# A helical minibinder against segregation and condensation protein B

Target, bacterial segregation and condensation protein B: MLQTKIESLLFVSPKPMTIASLVSFLKKQGEKMTLEECTAVIEELKLKYNNPESGLQLIQAGDSVQFVSNAEASGLVKQFLKEDMTGELTPASLEALTVIAYRGPITKAELEQIRGVNCSLIIRNLLIRGLINVIEEKDKMRTVYEATTDFLKYLGLNSVKELPDYERLHQAVNLETYLNNSEEAIK

Starting binder, 65 residues: DDEEEIEKAVEIIEKGPSSVQKVFGKLLKELINGDDDDDEETREIKRRIVLAALRQLFYFILFNQ

The predicted pose of the binder on its target:
């Protein structure tokens, strides 16, 4: 009943959900419940899933809860996801690839700021497909991503600078930086 | 013919992000996997369309947010 609904929402959610957000959504759908009742359901779900025999675990960090796969299956899950890499990229992955191509080298945080969503799985999938590279910039203590030479070769290009409108669209990224670091052209 | 195919692809791309993503995803997959039936002229047409789609998708990301 209520437990079934909360379990289903957590199962389909692509990111952690707070207890408050679960309560708020269910109230909008006409359910009567309190934060305390939702918390009790979350504890029951932990008892149901958090054992070594379960393929799923329910984790909680502060007020956020999320289903994750059991860590003992992590190697198998990684292999399974790798074997599913010959199909079309998802819309989200195409967007991320596009941003990385035009604004790379770019950090994960910068990519997420532009896209408004968590990009961890998307980055991993693009890395596995060989469409982006990771670069550790040790002197700046940061990790950045950029399009691979293989990606450019598929498009018949020798460098990202050959992308359509690269200077103008890369300048749009640099325009933000330009306005912060230089005088206005007309002033 | 080549110009006509490019014009059709540009028209689809200009209709919105989901149309752009459909064209981009399909043709990029074909370029990556190396469609056995394509001659080099066909591959070049696909490359031009993918490049147009990539540019337009970035415009949508930057300016329609």
């Amino acid at each position: 009943m209520l437990q079934t609904k909360i379990e289903s929402l957590l199962f389909v959610s692509p990111k952690p959900m707070t207890i408050a957000s679960l309560v708020s959504f269910l109230k909008k759908q006409g359910e009567k419940m309190t934060l305390e009742e939702c918390t009790a359901v979350i504890e029951e779900l932990k008892l149901k899933y958090n054992n070594p025999e379960s393929g799923l675990q329910l984790i909680q960090a502060g007020d956020s809860v999320q289903f994750v796969s059991n860590a003992e299956a992590s190697g198998l899950v990684k292999q399974f996801l790798k074997e599913d890499m010959t199909g079309e990229l998802t819309p989200a992955s195409l967007e991320a690839l596009t941003v990385i191509a035009y604004r790379g080298p770019i950090t994960k945080a910068e990519l997420e700021q532009i896209r408004g969503v968590n990009c961890s799985l998307i980055i991993r999938n693009l890395l596995i497909r060989g469409l982006i590279n990771v670069i550790e910039e040790k002197d700046k203590m940061r990790t950045v991503y950029e399009a691979t030479t293989d990606f450019l070769k598929y498009l018949g290009l020798n460098s990202v600078k050959e992308l359509p409108d690269y200077e103008r669209l890369h300048q749009a990224v640099n325009l933000e930086t330009y306005l912060n670091n230089s005088e206005e052209a007309i002033k | 013919d080549d110009e006509e195919e490019i014009e059709k692809a540009v028209e689809i791309i200009e209709k919105g992000p989901s149309s752009v993503q459909k064209v981009f995803g399909k043709l990029l997959k074909e370029l990556i996997n190396g469609d056995d039936d394509d001659d080099e002229e066909t591959r070049e047409i696909k490359r031009r369309i993918v490049l147009a789609a990539l540019r337009q998708l970035f415009y949508f990301i930057l300016f329609n947010q």

The site is largely helical. Binder helix 2 lies against the target's Pro91, Leu94, Glu95, Phe151 and Tyr154, while helix 3 runs from Leu155 past Thr98 and Tyr102 to Asp165 and Leu169. Residues numbered above 65 belong to the target, and all others mentioned belong to the binder.

All structures and binding effects here come from computation, and none has been measured. Each step mutates the reference, the leading design at that point, and is compared with it.

## The nonpolar faces of helices 2 and 3

Step 1 makes Leu51→Ile and Leu57→Tyr, and predicted affinity falls. Ile51 keeps leucine's partners, Leu155, Leu157 and Pro164. Tyr57 loses Thr98, and Gln21 loses its hydrogen bond to Glu95, so the larger ring may disturb this corner. The starting design remains the reference.

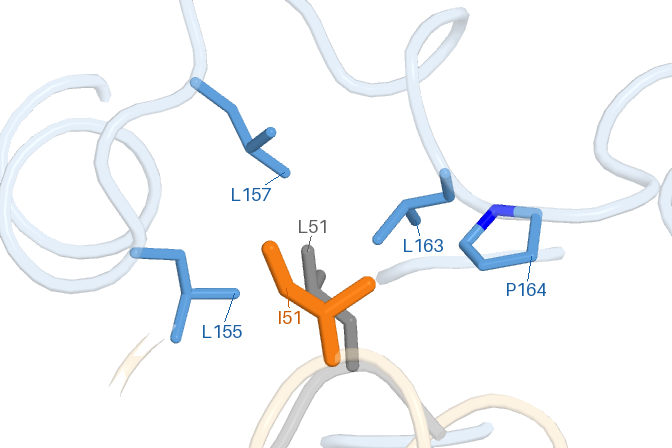
Leu51→Ile beside Leu155, Leu157, Leu163 and Pro164, with the old side chain gray, the new one orange and target residues blue. Only one of the repeated predictions is pictured each time, with dashes for its possible hydrogen bonds; a bond that most other predictions lack is treated as absent in the text.

With Leu31→Phe and Ile32→Thr, step 2 lowers predicted affinity. Phe31 settles against Tyr154, which leucine only grazed, but the smaller, polar Thr32 gives up Leu131. Arg47 also loses its hydrogen bond to the Tyr154 backbone. Neither mutation is kept.

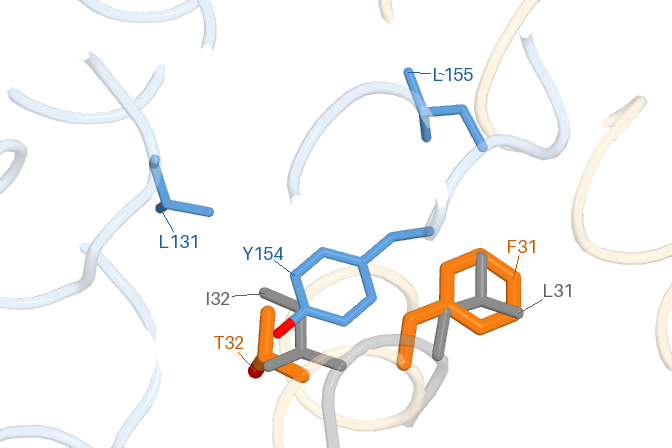
Leu31→Phe and Ile32→Thr near Leu131, Tyr154 and Leu155.

Step 3 pairs Phe24→His with Leu51→Phe, and predicted affinity falls sharply. No reliable bound arrangement emerges, so the new contacts are unknown. Histidine may be too polar for Leu94, or phenylalanine too bulky for the space among Leu155, Leu157 and Pro164. The pair is discarded.

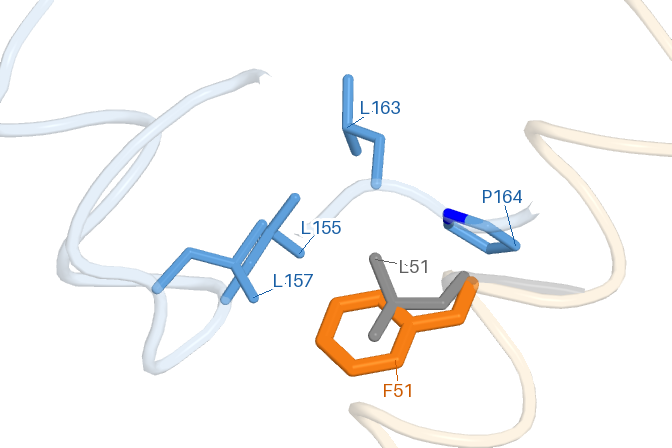
Leu51→Phe with Leu155, Leu157, Leu163 and Pro164.

Leu28→Val and Arg47→Pro, in step 4, bring a steep fall in predicted affinity and are dropped. Again the binder cannot be placed with confidence. Valine may fall short of Phe151, while proline removes the side chain that bonded to Tyr154 and probably distorts helix 3.

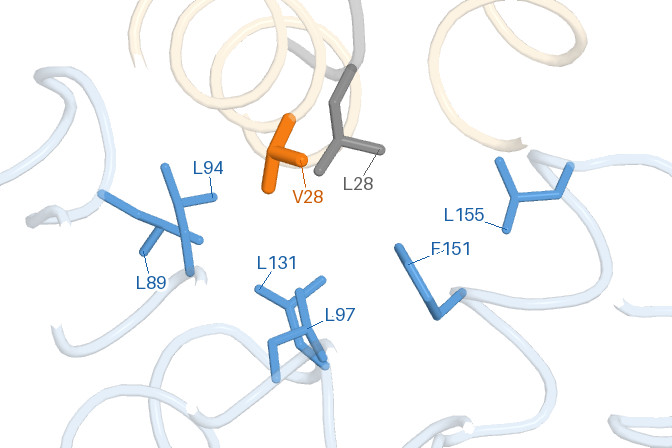
Leu28→Val among Leu89, Leu94, Leu97, Leu131, Phe151 and Leu155.

In step 5, Phe24→Leu and Phe58→Leu raise predicted affinity. Leu24 still meets Leu94, and Leu58 retains Thr98, Val99, Tyr102 and Leu169, releasing Arg103. Leu54 loses Tyr102, but Arg55 gains a hydrogen bond to Tyr178, which Tyr59 now touches too. Smaller side chains may let the helices seat better. This design becomes the reference.

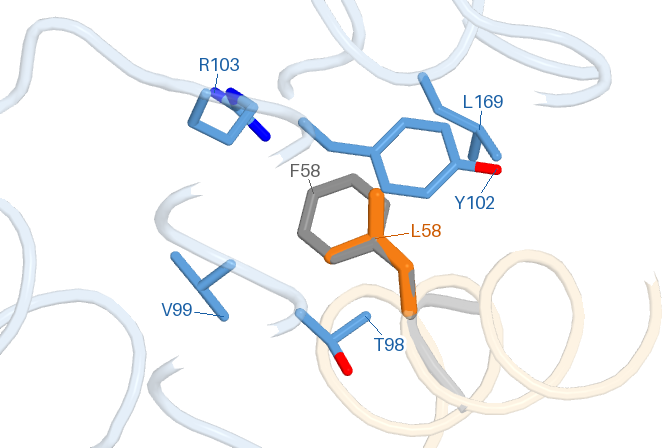
Phe58→Leu beside Thr98, Val99, Tyr102, Arg103 and Leu169.

## Polar contacts around Asp165, Tyr154 and Glu95

Step 6 introduces Leu54→Met and Arg55→Glu, leaving predicted affinity about level. Met54 reaches Phe151, while Leu57 loses Thr98. Glu55 forfeits the Asp165 salt bridge and the Tyr178 hydrogen bond, and puts negative charge near Asp165. The contacts do not explain why this costs so little. The reference stands.

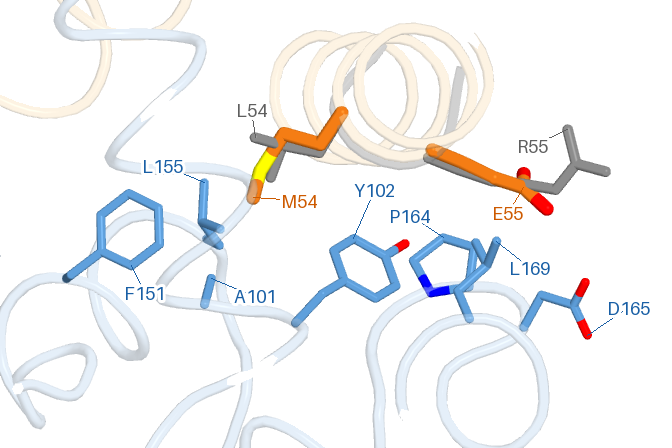
Leu54→Met and Arg55→Glu near Tyr102, Phe151, Pro164 and Asp165.

Predicted affinity falls in step 7, with Arg47→Leu and Leu57→Tyr. Leu47 touches Leu155 but cannot hydrogen-bond to the Tyr154 backbone. Tyr57 keeps Thr98 this time, yet the bond from Gln21 to Glu95 disappears again. Either polar loss could contribute, and both mutations are set aside.

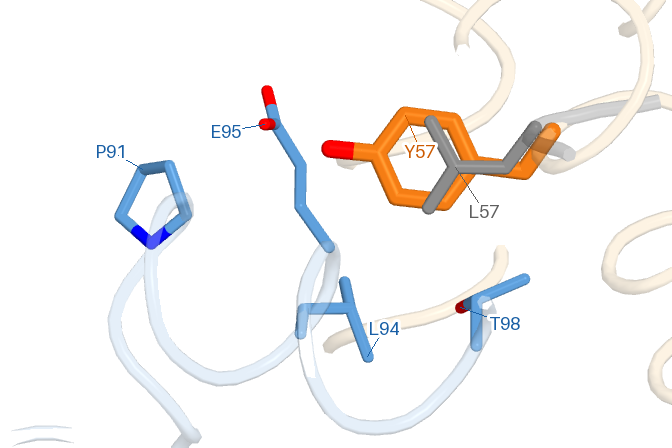
Leu57→Tyr beside Pro91, Leu94, Glu95 and Thr98.

Step 8 combines Gln21→Lys with Leu54→Met, and predicted affinity hardly moves. Lysine turns the hydrogen bond with Glu95 into a salt bridge. Met54 again gains Phe151 as Leu57 loses Thr98, an exchange with no evident net benefit. The reference is unchanged.

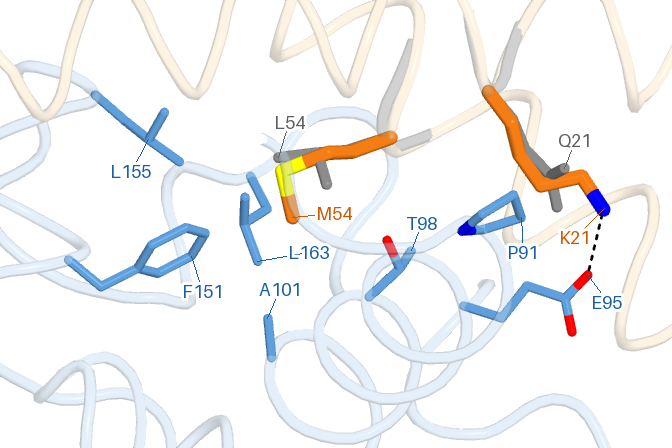
Gln21→Lys and Leu54→Met with Pro91, Glu95, Thr98 and Phe151.

For Ser18→Asp and Gln21→Lys, in step 9, predicted affinity rises. Lys21 forms the Glu95 salt bridge and lays its aliphatic stem along Pro91 and Leu94. Position 18 has no lasting target contact before or after, though aspartate may stabilize the start of helix 2. Credit belongs to the pair, which is carried forward.

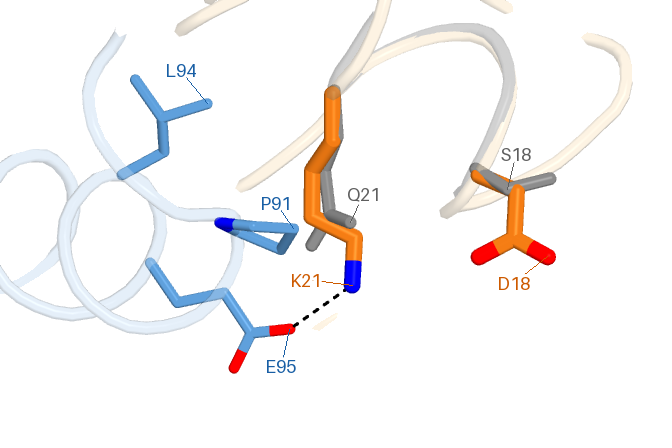
Ser18→Asp and Gln21→Lys near Pro91, Leu94 and Glu95.

Step 10, Lys21→Arg with Arg47→Asn, lowers predicted affinity. Arg21 preserves the salt bridge but leaves Leu94. The shorter Asn47 bonds to the backbone of Leu155 instead of Tyr154 and loses Gly156. Side-chain shape and reach may matter at either position, and the reference keeps Lys21 and Arg47.

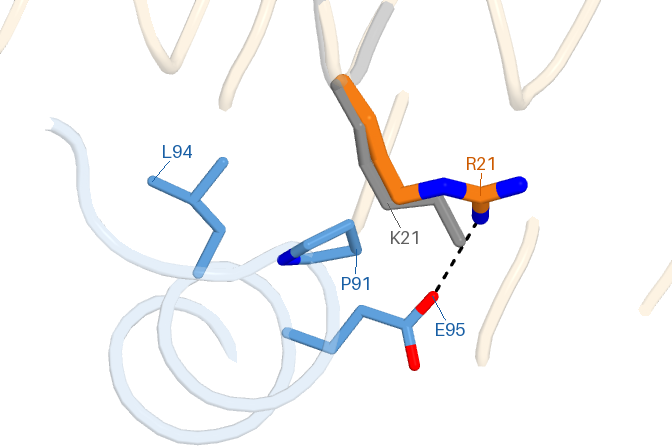
Lys21→Arg beside Pro91, Leu94 and Glu95.

## The periphery and the patches at Tyr102 and Phe151

Step 11 makes Val20→Ala in helix 2 and Asp39→Thr in a loop, and predicted affinity rises. Neither position touches the target consistently, and Leu57 even loses Leu94, so the contacts offer no explanation. Alanine's preference for helices might help indirectly. Both mutations join the reference.

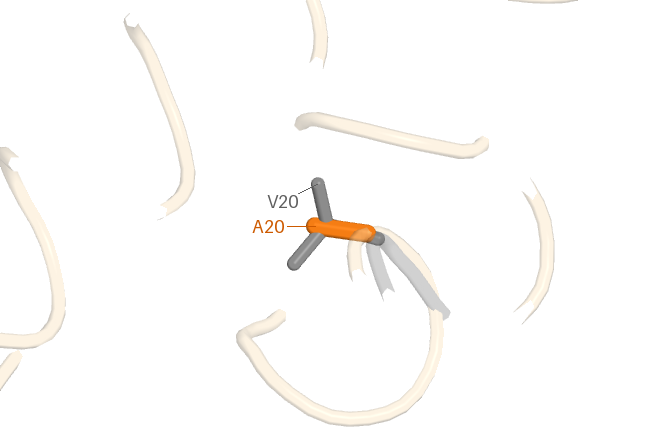
Val20→Ala, with no target residue close enough to be drawn.

With Arg55→Gln and Leu58→Arg, step 12 sends predicted affinity far down. Gln55 loses its bonds to Asp165 and Tyr178. Arg58 takes over the Asp165 salt bridge but abandons Thr98, Val99 and Tyr102. Since step 6 tolerated losing Arg55, charge at this largely nonpolar patch is the likelier cause. The pair is rejected.

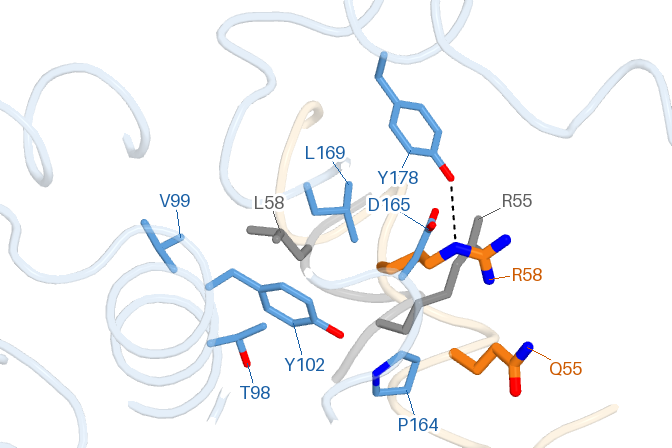
Arg55→Gln and Leu58→Arg near Thr98, Val99, Tyr102, Asp165 and Tyr178.

Leu28→Phe and Ile32→Thr, in step 13, leave predicted affinity much as it was. Where leucine met Phe151, the ring also reaches Leu89, Leu97, Leu131, Tyr154 and Leu155. Thr32 again loses Leu131, so Phe28 may be compensating for it. The reference holds.

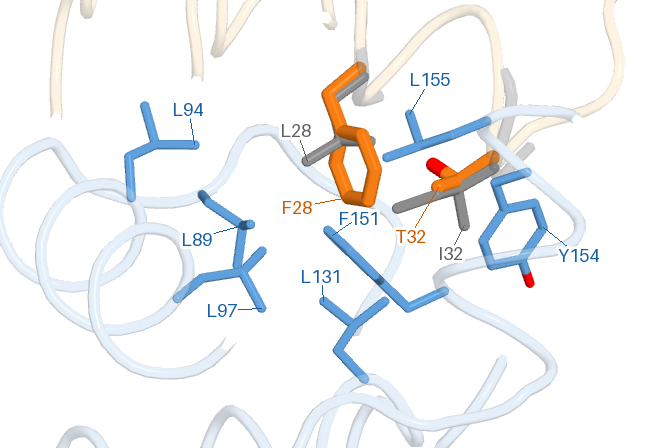
Leu28→Phe and Ile32→Thr among Leu89, Leu97, Leu131, Phe151 and Tyr154.

Step 14 tries Leu58→Ile and Phe63→Leu, with no clear shift in predicted affinity. Ile58 keeps all of leucine's partners. Leu63 retains Leu175 but loses Ala172, Asn174 and Tyr178, while Gln65 gains contact with Ile114. This end of the interface appears forgiving, but neither mutation is adopted.

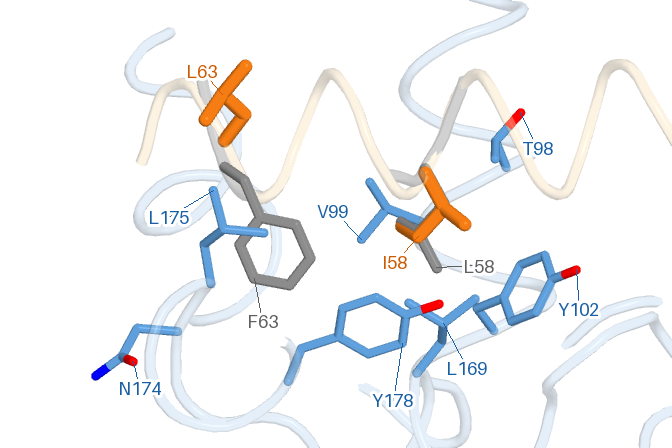
Leu58→Ile and Phe63→Leu with Val99, Tyr102, Leu169, Leu175 and Tyr178.

## Around Thr98 and Glu95

Predicted affinity holds steady in step 15, with Lys22→Arg and Leu54→Met. Position 22 stays clear of the target. Met54 adds Phe151 and Leu163, but Leu57 and Leu58 both lose Thr98, so methionine seems to redistribute the packing without improving it. The reference stays.

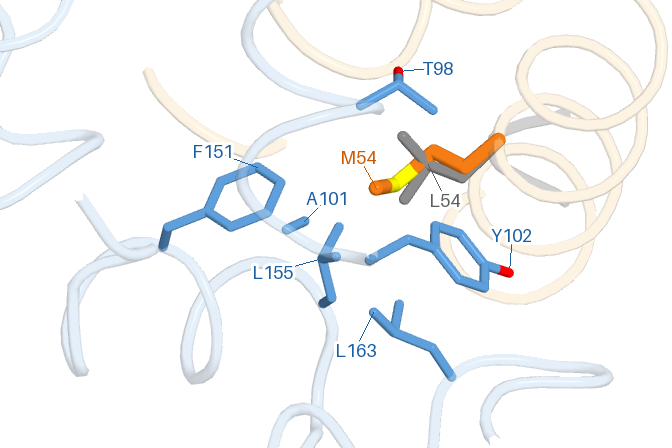
Leu54→Met among Thr98, Ala101, Tyr102, Phe151, Leu155 and Leu163.

Step 16 makes Gly16→Ala and Lys21→Gly, and predicted affinity falls heavily. Loop position 16 has no stable target contact either way. Gly21 loses Pro91 and the Glu95 salt bridge, merely brushing Leu94. That loss is a plausible cause, although both mutations could also strain or loosen the fold. Neither survives.

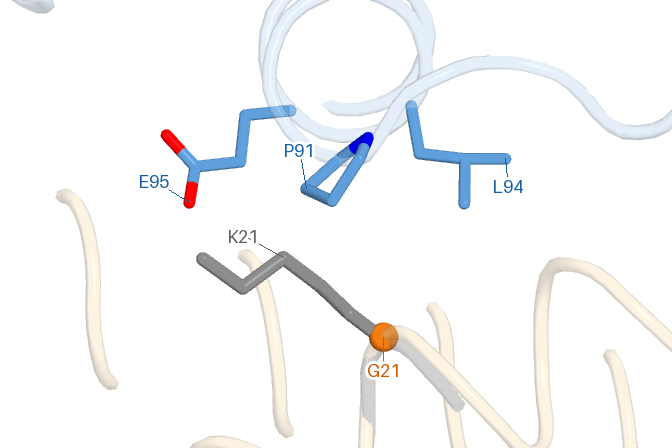
Lys21→Gly beside Pro91, Leu94 and Glu95.

Arg47→Lys and Leu54→Met, in step 17, give essentially the same predicted affinity. Lys47 keeps Leu155 and Gly156 without the Tyr154 hydrogen bond, suggesting that a long, positive side chain can suffice. Met54 once more gains Phe151 while Leu57 and Leu58 lose Thr98. The reference is retained.

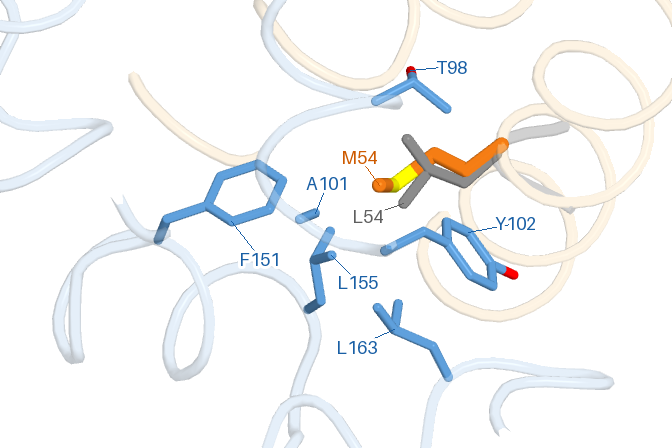
Leu54→Met with Thr98, Tyr102, Phe151, Leu155 and Leu163.

In step 18, Glu44→Asn and Leu58→Ala make little difference to predicted affinity. Position 44 lies off the interface. Ala58 keeps Tyr102 and Leu169 but loses Thr98 and Val99. Arg55 and Tyr59 let go of Tyr178, and Tyr59 shifts to Arg168 and a hydrogen bond with Asp165, perhaps compensating. The mutations are not kept.

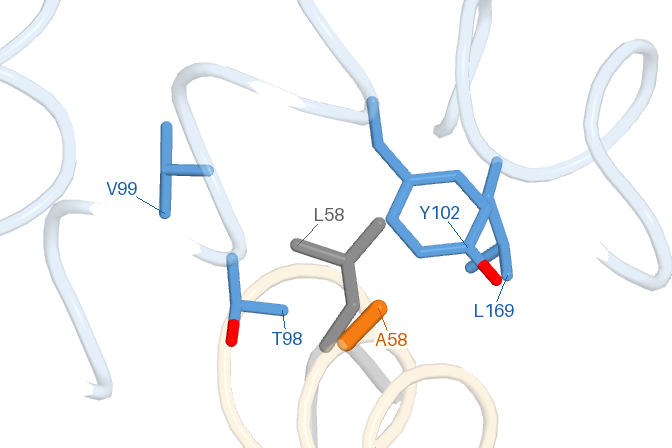
Leu58→Ala beside Thr98, Val99, Tyr102 and Leu169.

## What the target wants from a binder

The best design is the reference from step 11, carrying Ser18→Asp, Val20→Ala, Gln21→Lys, Phe24→Leu, Asp39→Thr and Phe58→Leu. Its interface is modelled with confidence, and its predicted affinity is far above that of the starting binder.

Final binder: DDEEEIEKAVEIIEKGPDSAKKVLGKLLKELINGDDDDTEETREIKRRIVLAALRQLLYFILFNQ

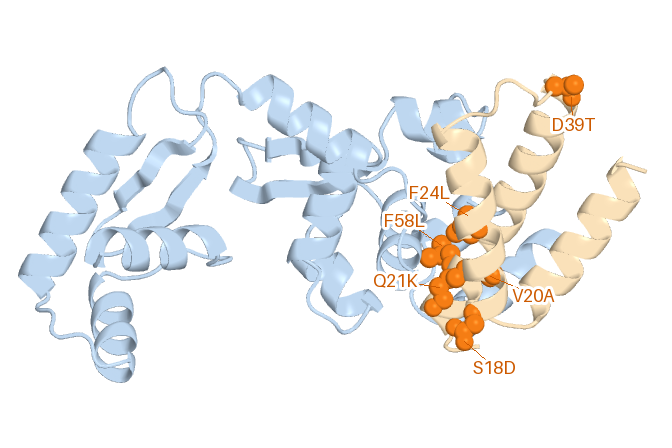
The whole final complex, with the target pale blue, the binder pale orange and side chains that differ from the start as orange spheres.

The predictions favor a mainly aliphatic face: Leu24 against Leu94, Leu28 against Phe151, Ile32 against Leu131 and Tyr154, Leu51 against Leu155, Leu157 and Pro164, and leucines 54, 57 and 58 around Thr98. Position 58 accepts nonpolar side chains as small as alanine, while phenylalanine at 28 and methionine at 54 appear tolerated.

At the edges, they favor lysine at 21 to pair with Glu95 and a long, positive side chain at 47 beside Leu155 and Gly156. Arg55, Tyr59 and Phe63 cover the region around Asp165 and Tyr178, where the exact contacts seem more negotiable.

Because mutations come in pairs, individual blame remains an inference. With that limit, the predictions argue against arginine at 58, glycine at 21, proline at 47, tyrosine at 57, and histidine at 24 together with phenylalanine at 51.